Client: The target is L-dopachrome isomerase, or possibly one domain of it: MPFINSKISTSLTEAQETEIKTRLGQAIQTIPGKSESWLMVGFEPDYKLYFRGSNAEPIAMVEVSVYGSENPSAFSKLTGQICDIFKDVLGIAPDHVYVKYQAVSNWGWNGDNF

The starting design is a 70-residue minibinder: NNVDPDFLRMTSVIVRIKELRRAGKFTPGERARLRREFVEAARRYYAKFGTLYRDDLAVAIKLFRIAMAQ

Predicted structure:
């Protein structure tokens, strides 16, 4: 059960959104045992973001939630992939991208928690 | 869609069990049939992927057991 939500200071075209969703579906496999099968991807474009007191450059805040244990080495690799995706697709510099991770012990699907 | 059809079958079985329970139609016959369907889909999934997607499989199995227990 991974959820990747991206708050992005720019707009997204349908093509950009689809490409990011596709590459995130591939990248989630960097976390051992995860695949696109349980992945949910969300986008919040046109999001008012300031970094170091400025909005002059594009900014993204990417939030990754996973059911289960933390995996710092896999998370570090996934951060690099997320930064590459946002640079390649949106032209957002890696130094304007935060990626934060949360391991979550209580998740629900289809009316039940596990 | 890139999602494996045996994974989709496992999750559809879980959904169907809960639907039948809510409707009061989860008979012993339906229970036996849906258990077989889930176990066979899970076996095919594991045969294809082994431990590559073990968390995906483990969560599906846990949700199946919860649905079966009510």
């Amino acid at each position: 059960m991974p959820f990747i939500n991206s708050k992005i200071s720019t707009s997204l075209t349908e093509a950009q959104e689809t490409e990011i969703k596709t590459r995130l579906g591939q990248a989630i496999q960097t976390i051992p045992g995860k695949s696109e099968s349980w992945l949910m991807v969300g986008f919040e474009p046109d999001y008012k973001l300031y970094f170091r007191g400025s909005n002059a450059e594009p900014i993204a805040m990417v939030e990754v939630s996973v059911y289960g244990s933390e995996n710092p080495s896999a998370f570090s690799k996934l951060t690099g992939q997320i930064c590459d995706i946002f640079k390649d697709v949106l032209g957002i510099a890696p130094d304007h991208v935060y990626v934060k991770y949360q391991a979550v012990s209580n998740w629900g699907w289809n009316g039940d928690n596990f | 869609n890139n999602v494996d059809p045996d994974f989709l079958r496992m999750t559809s079985v879980i959904v169907r069990i809960k639907e039948l329970r809510r409707a009061g139609k989860f008979t012993p016959g339906e229970r036996a049939r849906l258990r077989r369907e889930f176990v066979e889909a899970a076996r095919r999934y594991y045969a294809k992927f082994g431990t590559l997607y073990r968390d995906d499989l483990a969560v599906a199995i846990k949700l199946f057991r919860i649905a079966m227990a009510q």

Where do they meet?

Consultant: The site includes the target's stretch from Pro32 to Trp38, nearby Gln29, and its tail from Trp109 to Phe114. The binder's first helix lays Phe7, Thr11, Ile14 and Val15 across the target's two tryptophans, while its Lys18 pairs with target Asp112. On the binder's third helix, Asp55 and Asp56 make polar contacts, and Val59, Lys62 and Leu63 meet target Phe114. All structures here, and all judgments of whether binding rises, falls or holds, come from computation rather than measurement.

Client: Each round is compared with the best design so far, the parent sequence. What happens with tyrosine in place of the binder's Phe7?

Consultant: The modelled interaction gets weaker. Tyrosine still rests on target Ser37 and Trp38, and adds a hydrogen bond to Trp38. Elsewhere, however, contacts disappear, including the salt bridge from binder Asp55 to target Lys34. Accommodating the hydroxyl may shift the binder at a cost the new bond cannot repay.

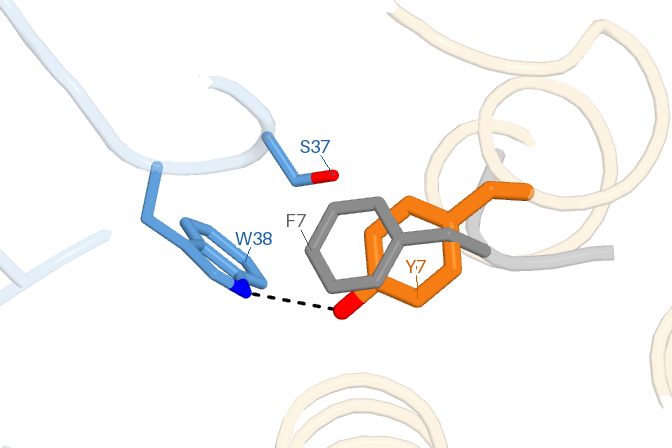
Tyrosine in place of Phe7, with the old side chain in gray, the new one in orange, and target Ser37 and Trp38 in blue. Throughout, dashed lines are the polar contacts of just the one model drawn; the description keeps to bonds found in a majority of the models.

Client: And asparagine in place of Tyr53, in the loop before the binder's third helix?

Consultant: Predicted affinity is essentially unchanged. Tyrosine hydrogen-bonds to target Gln29 and lies against both it and Ser35, whereas asparagine only brushes target residues 33 to 35. The ring's contacts appear dispensable, so the parent sequence stays.

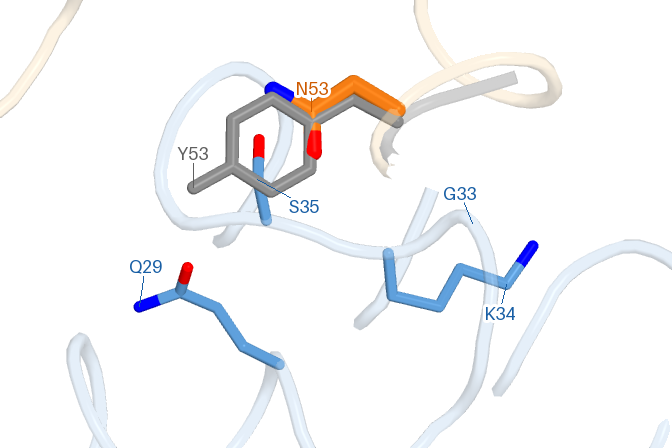
Asparagine in place of Tyr53, near target Gln29, Gly33, Lys34 and Ser35.

Client: What about valine in place of that same Tyr53?

Consultant: Predicted binding again holds level. Valine makes no lasting contact with the target, and several hydrogen bonds from binder Leu52 and Asp56 to the target's backbone also go. This edge of the interface seems to tolerate some rearrangement.

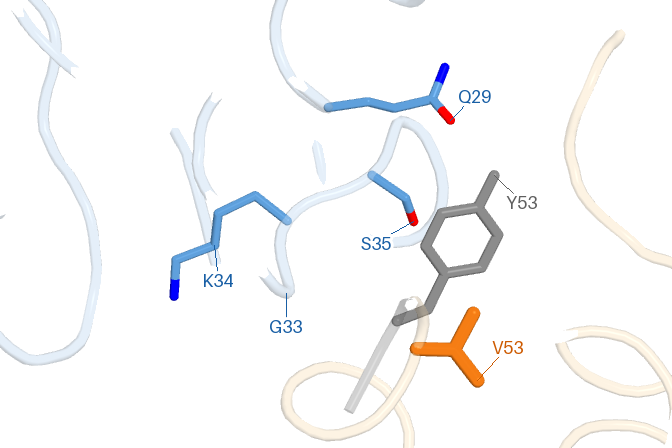
Valine in place of Tyr53, with target Gln29, Gly33, Lys34 and Ser35.

Client: How does proline in place of the binder's Asp56 fare?

Consultant: It is predicted to diminish binding. Aspartate sits against target Trp38 and uses both side chain and backbone to hydrogen-bond with target Gly33, Ser35 and Trp38. With proline, the binder cannot be placed reliably, so new contacts are unknown. Proline lacks both the carboxylate and the backbone NH, which plausibly undoes that network.

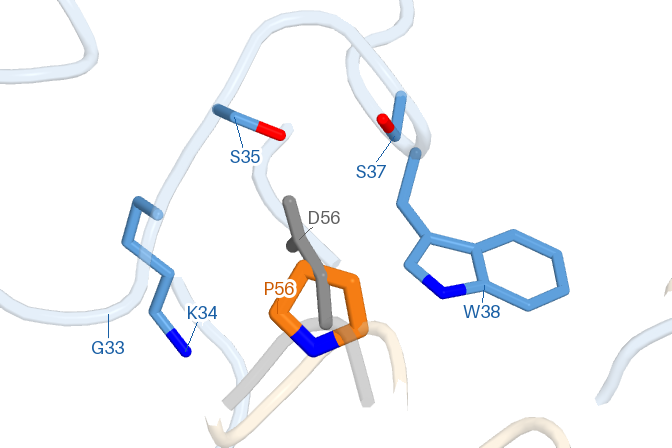
Proline in place of Asp56, beside target Gly33, Ser35 and Trp38.

Client: What does histidine in place of the binder's Leu52 do?

Consultant: The modelled interaction stays about as strong. Leucine's contribution in this loop is a backbone hydrogen bond to target Gly33, while histidine merely grazes Gly33 and Gln29. Neither side chain is closely engaged, which may explain the indifference.

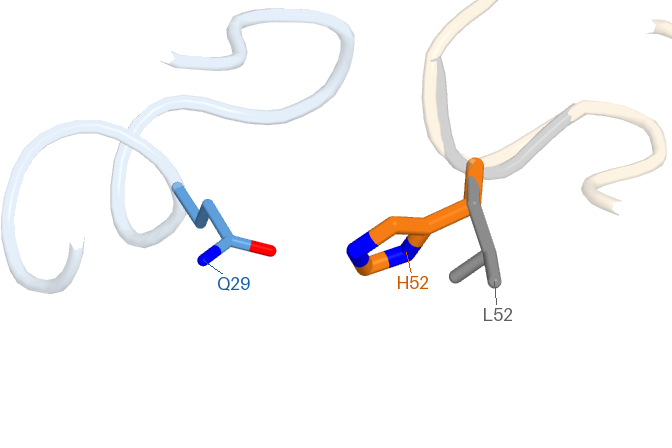
Histidine in place of Leu52, shown with target Gln29.

Client: Back on the first helix, what about lysine in place of Phe7?

Consultant: Predicted affinity decreases. The ring that covers target Ser37 and Trp38 is gone, and no dependable arrangement of the complex emerges. A flexible, charged chain is probably a poor substitute for a flat, nonpolar surface there.

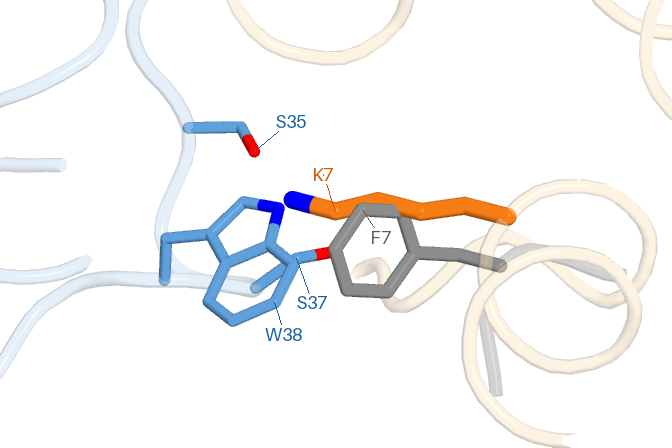
Lysine in place of Phe7, near target Ser35, Ser37 and Trp38.

Client: And glutamine in place of Lys62, on the binder's third helix?

Consultant: Predicted binding is about the same. Glutamine loses lysine's hydrogen bond to the backbone of target Phe114 but still leans on that residue. This suggests that a long side chain is enough, with the positive charge optional.

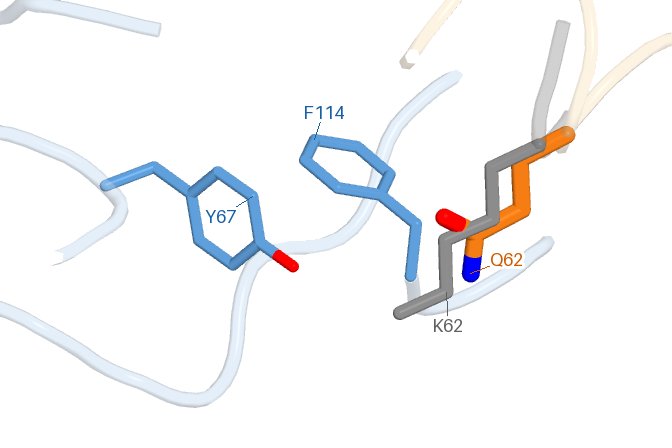
Glutamine in place of Lys62, with target Tyr67 and Phe114.

Client: Suppose there is glycine in place of the binder's Phe7?

Consultant: Predicted binding is weaker, and the binder's position becomes uncertain. Glycine has no side chain to offer target Ser37 and Trp38, and it can loosen a helix. Taken with tyrosine and lysine, it suggests that this spot favors an aromatic ring without a polar tip.

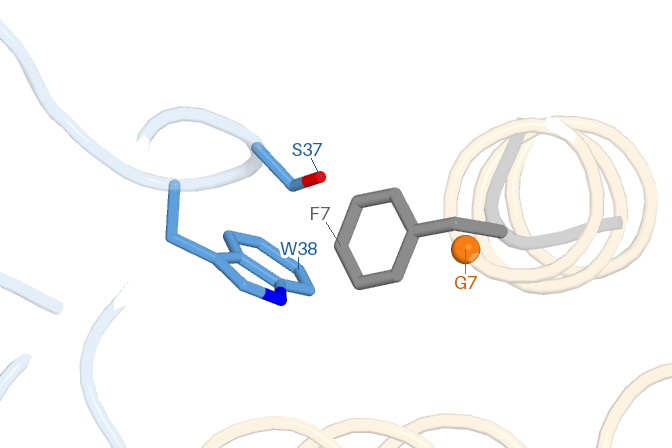
Glycine in place of Phe7, opposite target Ser37 and Trp38.

Client: What comes of alanine in place of Arg54, early in the binder's third helix?

Consultant: This mutation is predicted to boost binding, and it joins the parent sequence. The contacts don't explain why: both residues only skim target Gly33, and binder Asn2 even loses its hydrogen bond to target Glu36. Removing a positive charge near the helix's amino end may stabilize it, but that is conjecture.

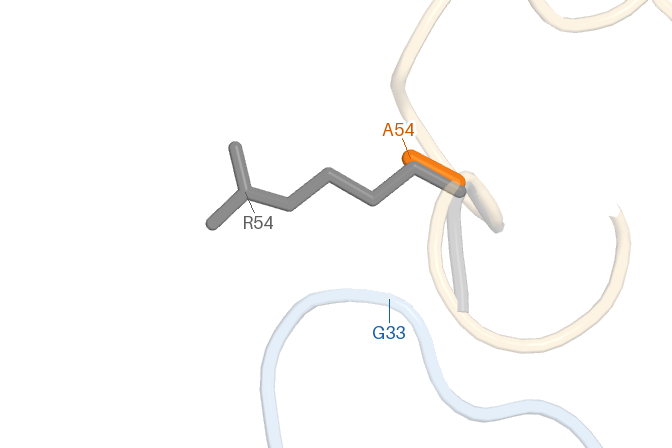
Alanine in place of Arg54, near target Gly33.

Client: With Ala54 carried forward, what about phenylalanine in place of Tyr53?

Consultant: Predicted affinity holds steady. The ring still lies against target Gln29 and Ser35, and only the hydrogen bond to Gln29 is missing. An exposed hydroxyl can bond with water instead, so it may add little here. The parent sequence keeps tyrosine.

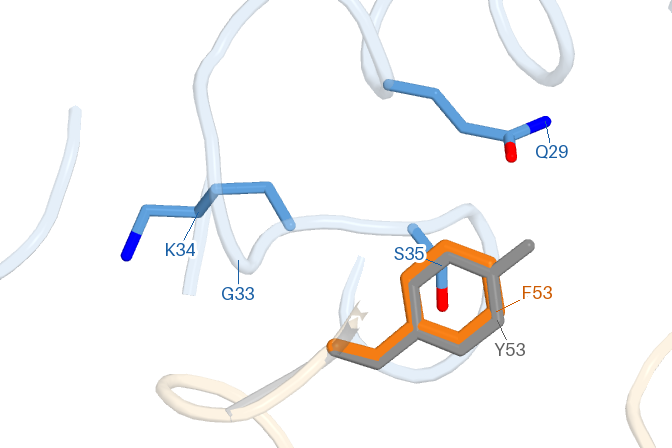
Phenylalanine in place of Tyr53, with target Gln29, Gly33, Lys34 and Ser35.

Client: Now several binder mutations together: isoleucine in place of Val3, phenylalanine in place of Tyr53, and proline in place of Val59?

Consultant: The modelled interaction gets stronger, and all three enter the parent sequence. Ile3, in the binder's opening loop, reaches target Glu36 as well as the Ser37 that valine touches. Phe53 keeps the ring contacts without the hydrogen bond. Pro59 retains target Met1 and Phe114 but gives up Trp38 and Tyr67.

Neighboring contacts shift too: binder Asp55 settles against target Lys34, and binder Leu63 trades target Trp38 for Asp112. Since Phe53 alone makes no difference, the gain probably involves Ile3, Pro59 or both, but neither can be credited individually.

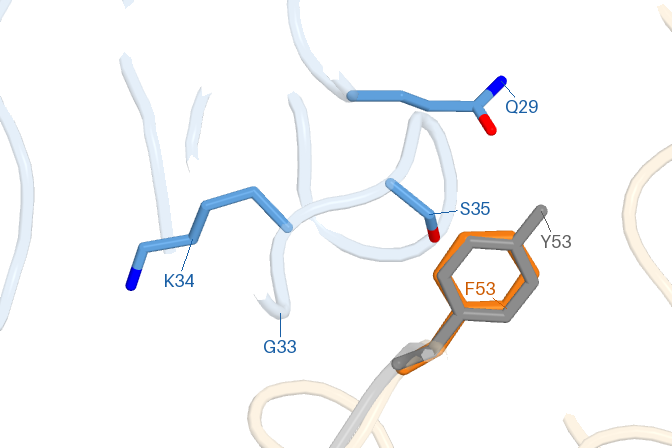
Phenylalanine in place of Tyr53, one of this round's mutations, with target Gln29 and Ser35.

Client: On that parent sequence, what about isoleucine in place of Asp56?

Consultant: Predicted affinity decreases sharply. Here aspartate hydrogen-bonds to target Ser35 and Ser37. Isoleucine keeps the backbone bond to target Trp38 and touches Ser35, but its side chain cannot bond with either serine. Binder Ile3, Phe53 and Asp55 lose contacts as well. Together with the proline result, this points to Asp56 as a polar anchor.

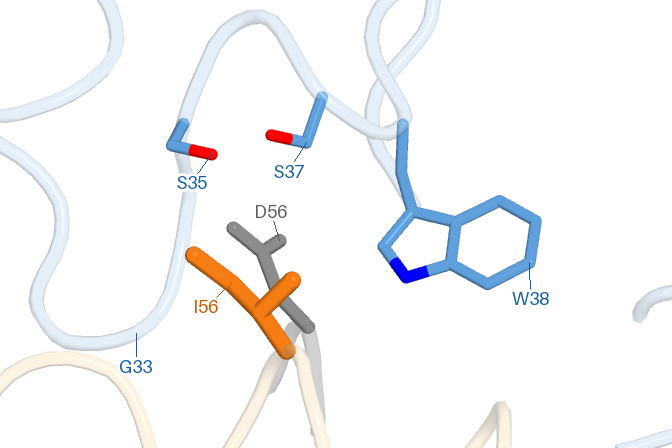
Isoleucine in place of Asp56, among target Gly33, Ser35, Ser37 and Trp38.

Client: How about alanine in place of the binder's Lys18, glycine in place of its Asp55, and arginine in place of its Leu63?

Consultant: Predicted binding is much weaker, so none is kept. Ala18 loses the salt bridge to target Asp112 and the hydrogen bond to the backbone of target Asn110. Gly55 loses the salt bridge to target Lys34 and hardly reaches Gly33. Arg63 keeps leucine's contacts with target Trp109, Asp112 and Phe114, adding a hydrogen bond to the Trp109 backbone.

Losing the charge pairs is a plausible cause, as is putting a charge among aromatic rings, but this round cannot apportion the blame.

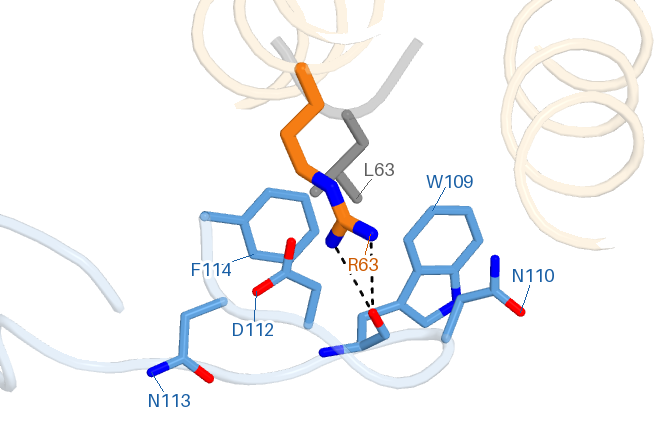
Arginine in place of Leu63, one of this round's mutations, beside target Trp109, Asp112 and Phe114.

Client: What if the binder has tyrosine in place of Phe53, restoring the original residue?

Consultant: The modelled interaction is practically unchanged. Tyrosine regains the hydrogen bond to target Gln29, though it no longer packs against it, and stays on target Ser35. This supports the view that Phe53 is incidental to the earlier gain. It remains in the parent sequence.

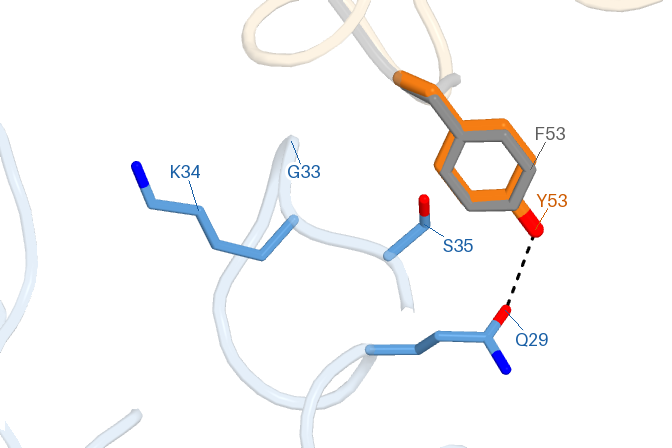
Tyrosine in place of Phe53, with target Gln29, Gly33, Lys34 and Ser35.

Client: And histidine in place of the binder's Asp55?

Consultant: That is predicted to diminish binding. Histidine still touches target Gly33, but the backbone hydrogen bond to it goes, along with the salt bridge and packing with target Lys34. Binder Phe53 also comes away from the target. A negative charge facing Lys34 seems to matter, consistent with the round containing Gly55.

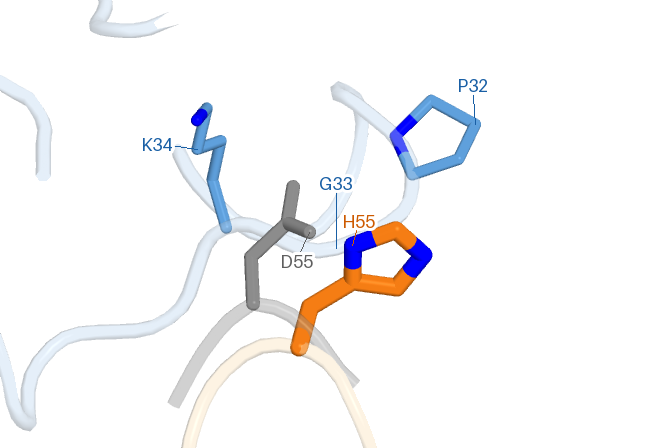
Histidine in place of Asp55, facing target Pro32, Gly33 and Lys34.

Client: What happens with lysine in place of Leu52, in the binder's loop?

Consultant: Predicted affinity increases, and Lys52 joins the parent sequence. Leucine by now only grazes target Gly33, and lysine makes similarly faint contact with Gly33 and Gln29. Histidine has comparable contacts without any gain, though in an earlier parent sequence, so the contacts leave this result unexplained.

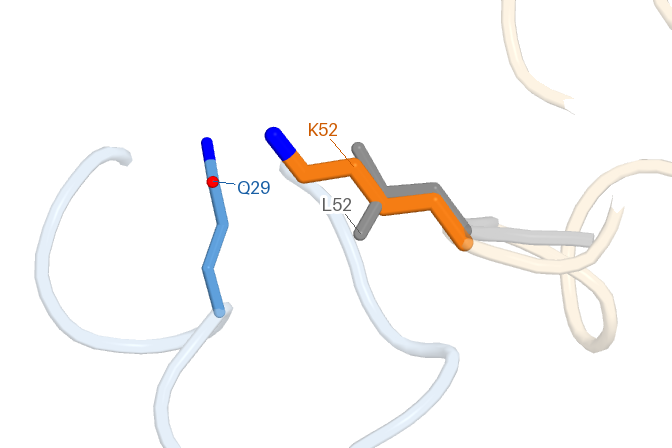
Lysine in place of Leu52, shown with target Gln29.

Client: What about alanine in place of Arg35, on the binder's second helix, with proline in place of Ala58 and glutamate in place of Arg65 on its third?

Consultant: The modelled interaction gets weaker, and the parent sequence stands. None of these positions holds a stable contact with the target, before or after, so the cause may lie within the binder. Proline could distort the helix carrying Asp55 and Asp56, especially next to Pro59, or the changed charges could matter. These effects cannot be separated.

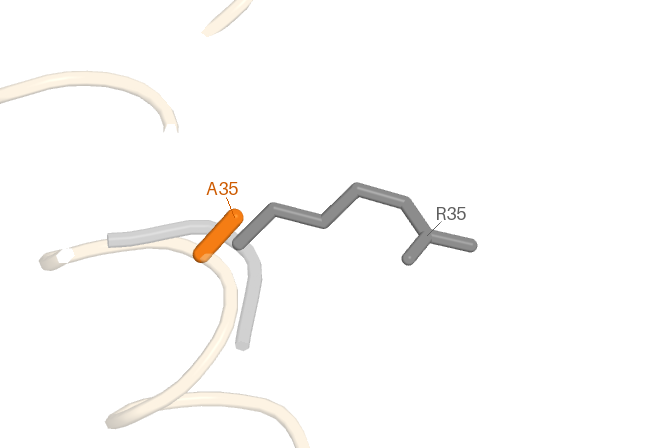
Alanine in place of binder Arg35, one of this round's mutations, with no target residue close enough to draw.

Client: Which design comes out best overall?

Consultant: The one carrying Ile3, Lys52, Phe53, Ala54 and Pro59. Its predicted binding is far stronger than the starting design's, and its interface is modelled with confidence.

Its sequence is: NNIDPDFLRMTSVIVRIKELRRAGKFTPGERARLRREFVEAARRYYAKFGTKFADDLAPAIKLFRIAMAQ

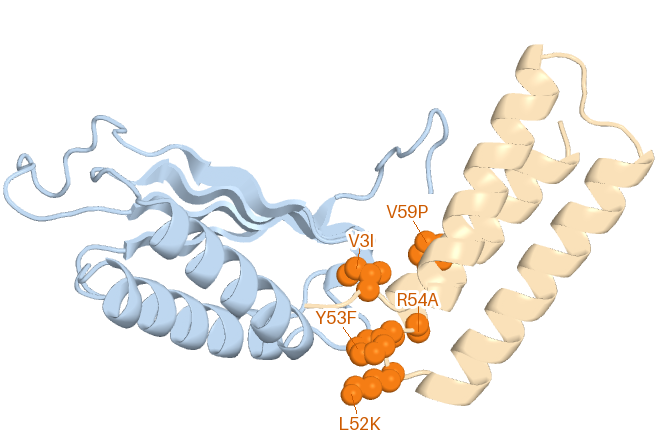
The final complex, with the target in pale blue, the binder in pale orange, and side chains that differ from the start as orange spheres.

Client: So what does this target want from a binder?

Consultant: The predictions favor nonpolar cover for its aromatic residues, held by well-placed polar anchors. The clearest preferences in the binder are phenylalanine at 7 against target Trp38, aspartate at 56 bonding to target Ser35 and Ser37, and aspartate at 55 pairing with target Lys34.

Binder Thr11, Ile14, Val15 and Leu63 cover target Trp109, and binder Lys18 pairs with target Asp112, although none is tested alone. Ile3 and Pro59 are favored in combination. Binder position 53 accepts varied side chains, and 62 takes lysine or glutamine against target Phe114. At the margin, the predictions prefer Lys52 and Ala54, for unclear reasons.

They argue against adding a polar tip to the binder's Phe7 or removing its ring, against nonpolar replacements for its Asp56, and against giving up the negative charge at its position 55. Even mutations away from the interface deserve caution, particularly combinations that put another proline into the third helix.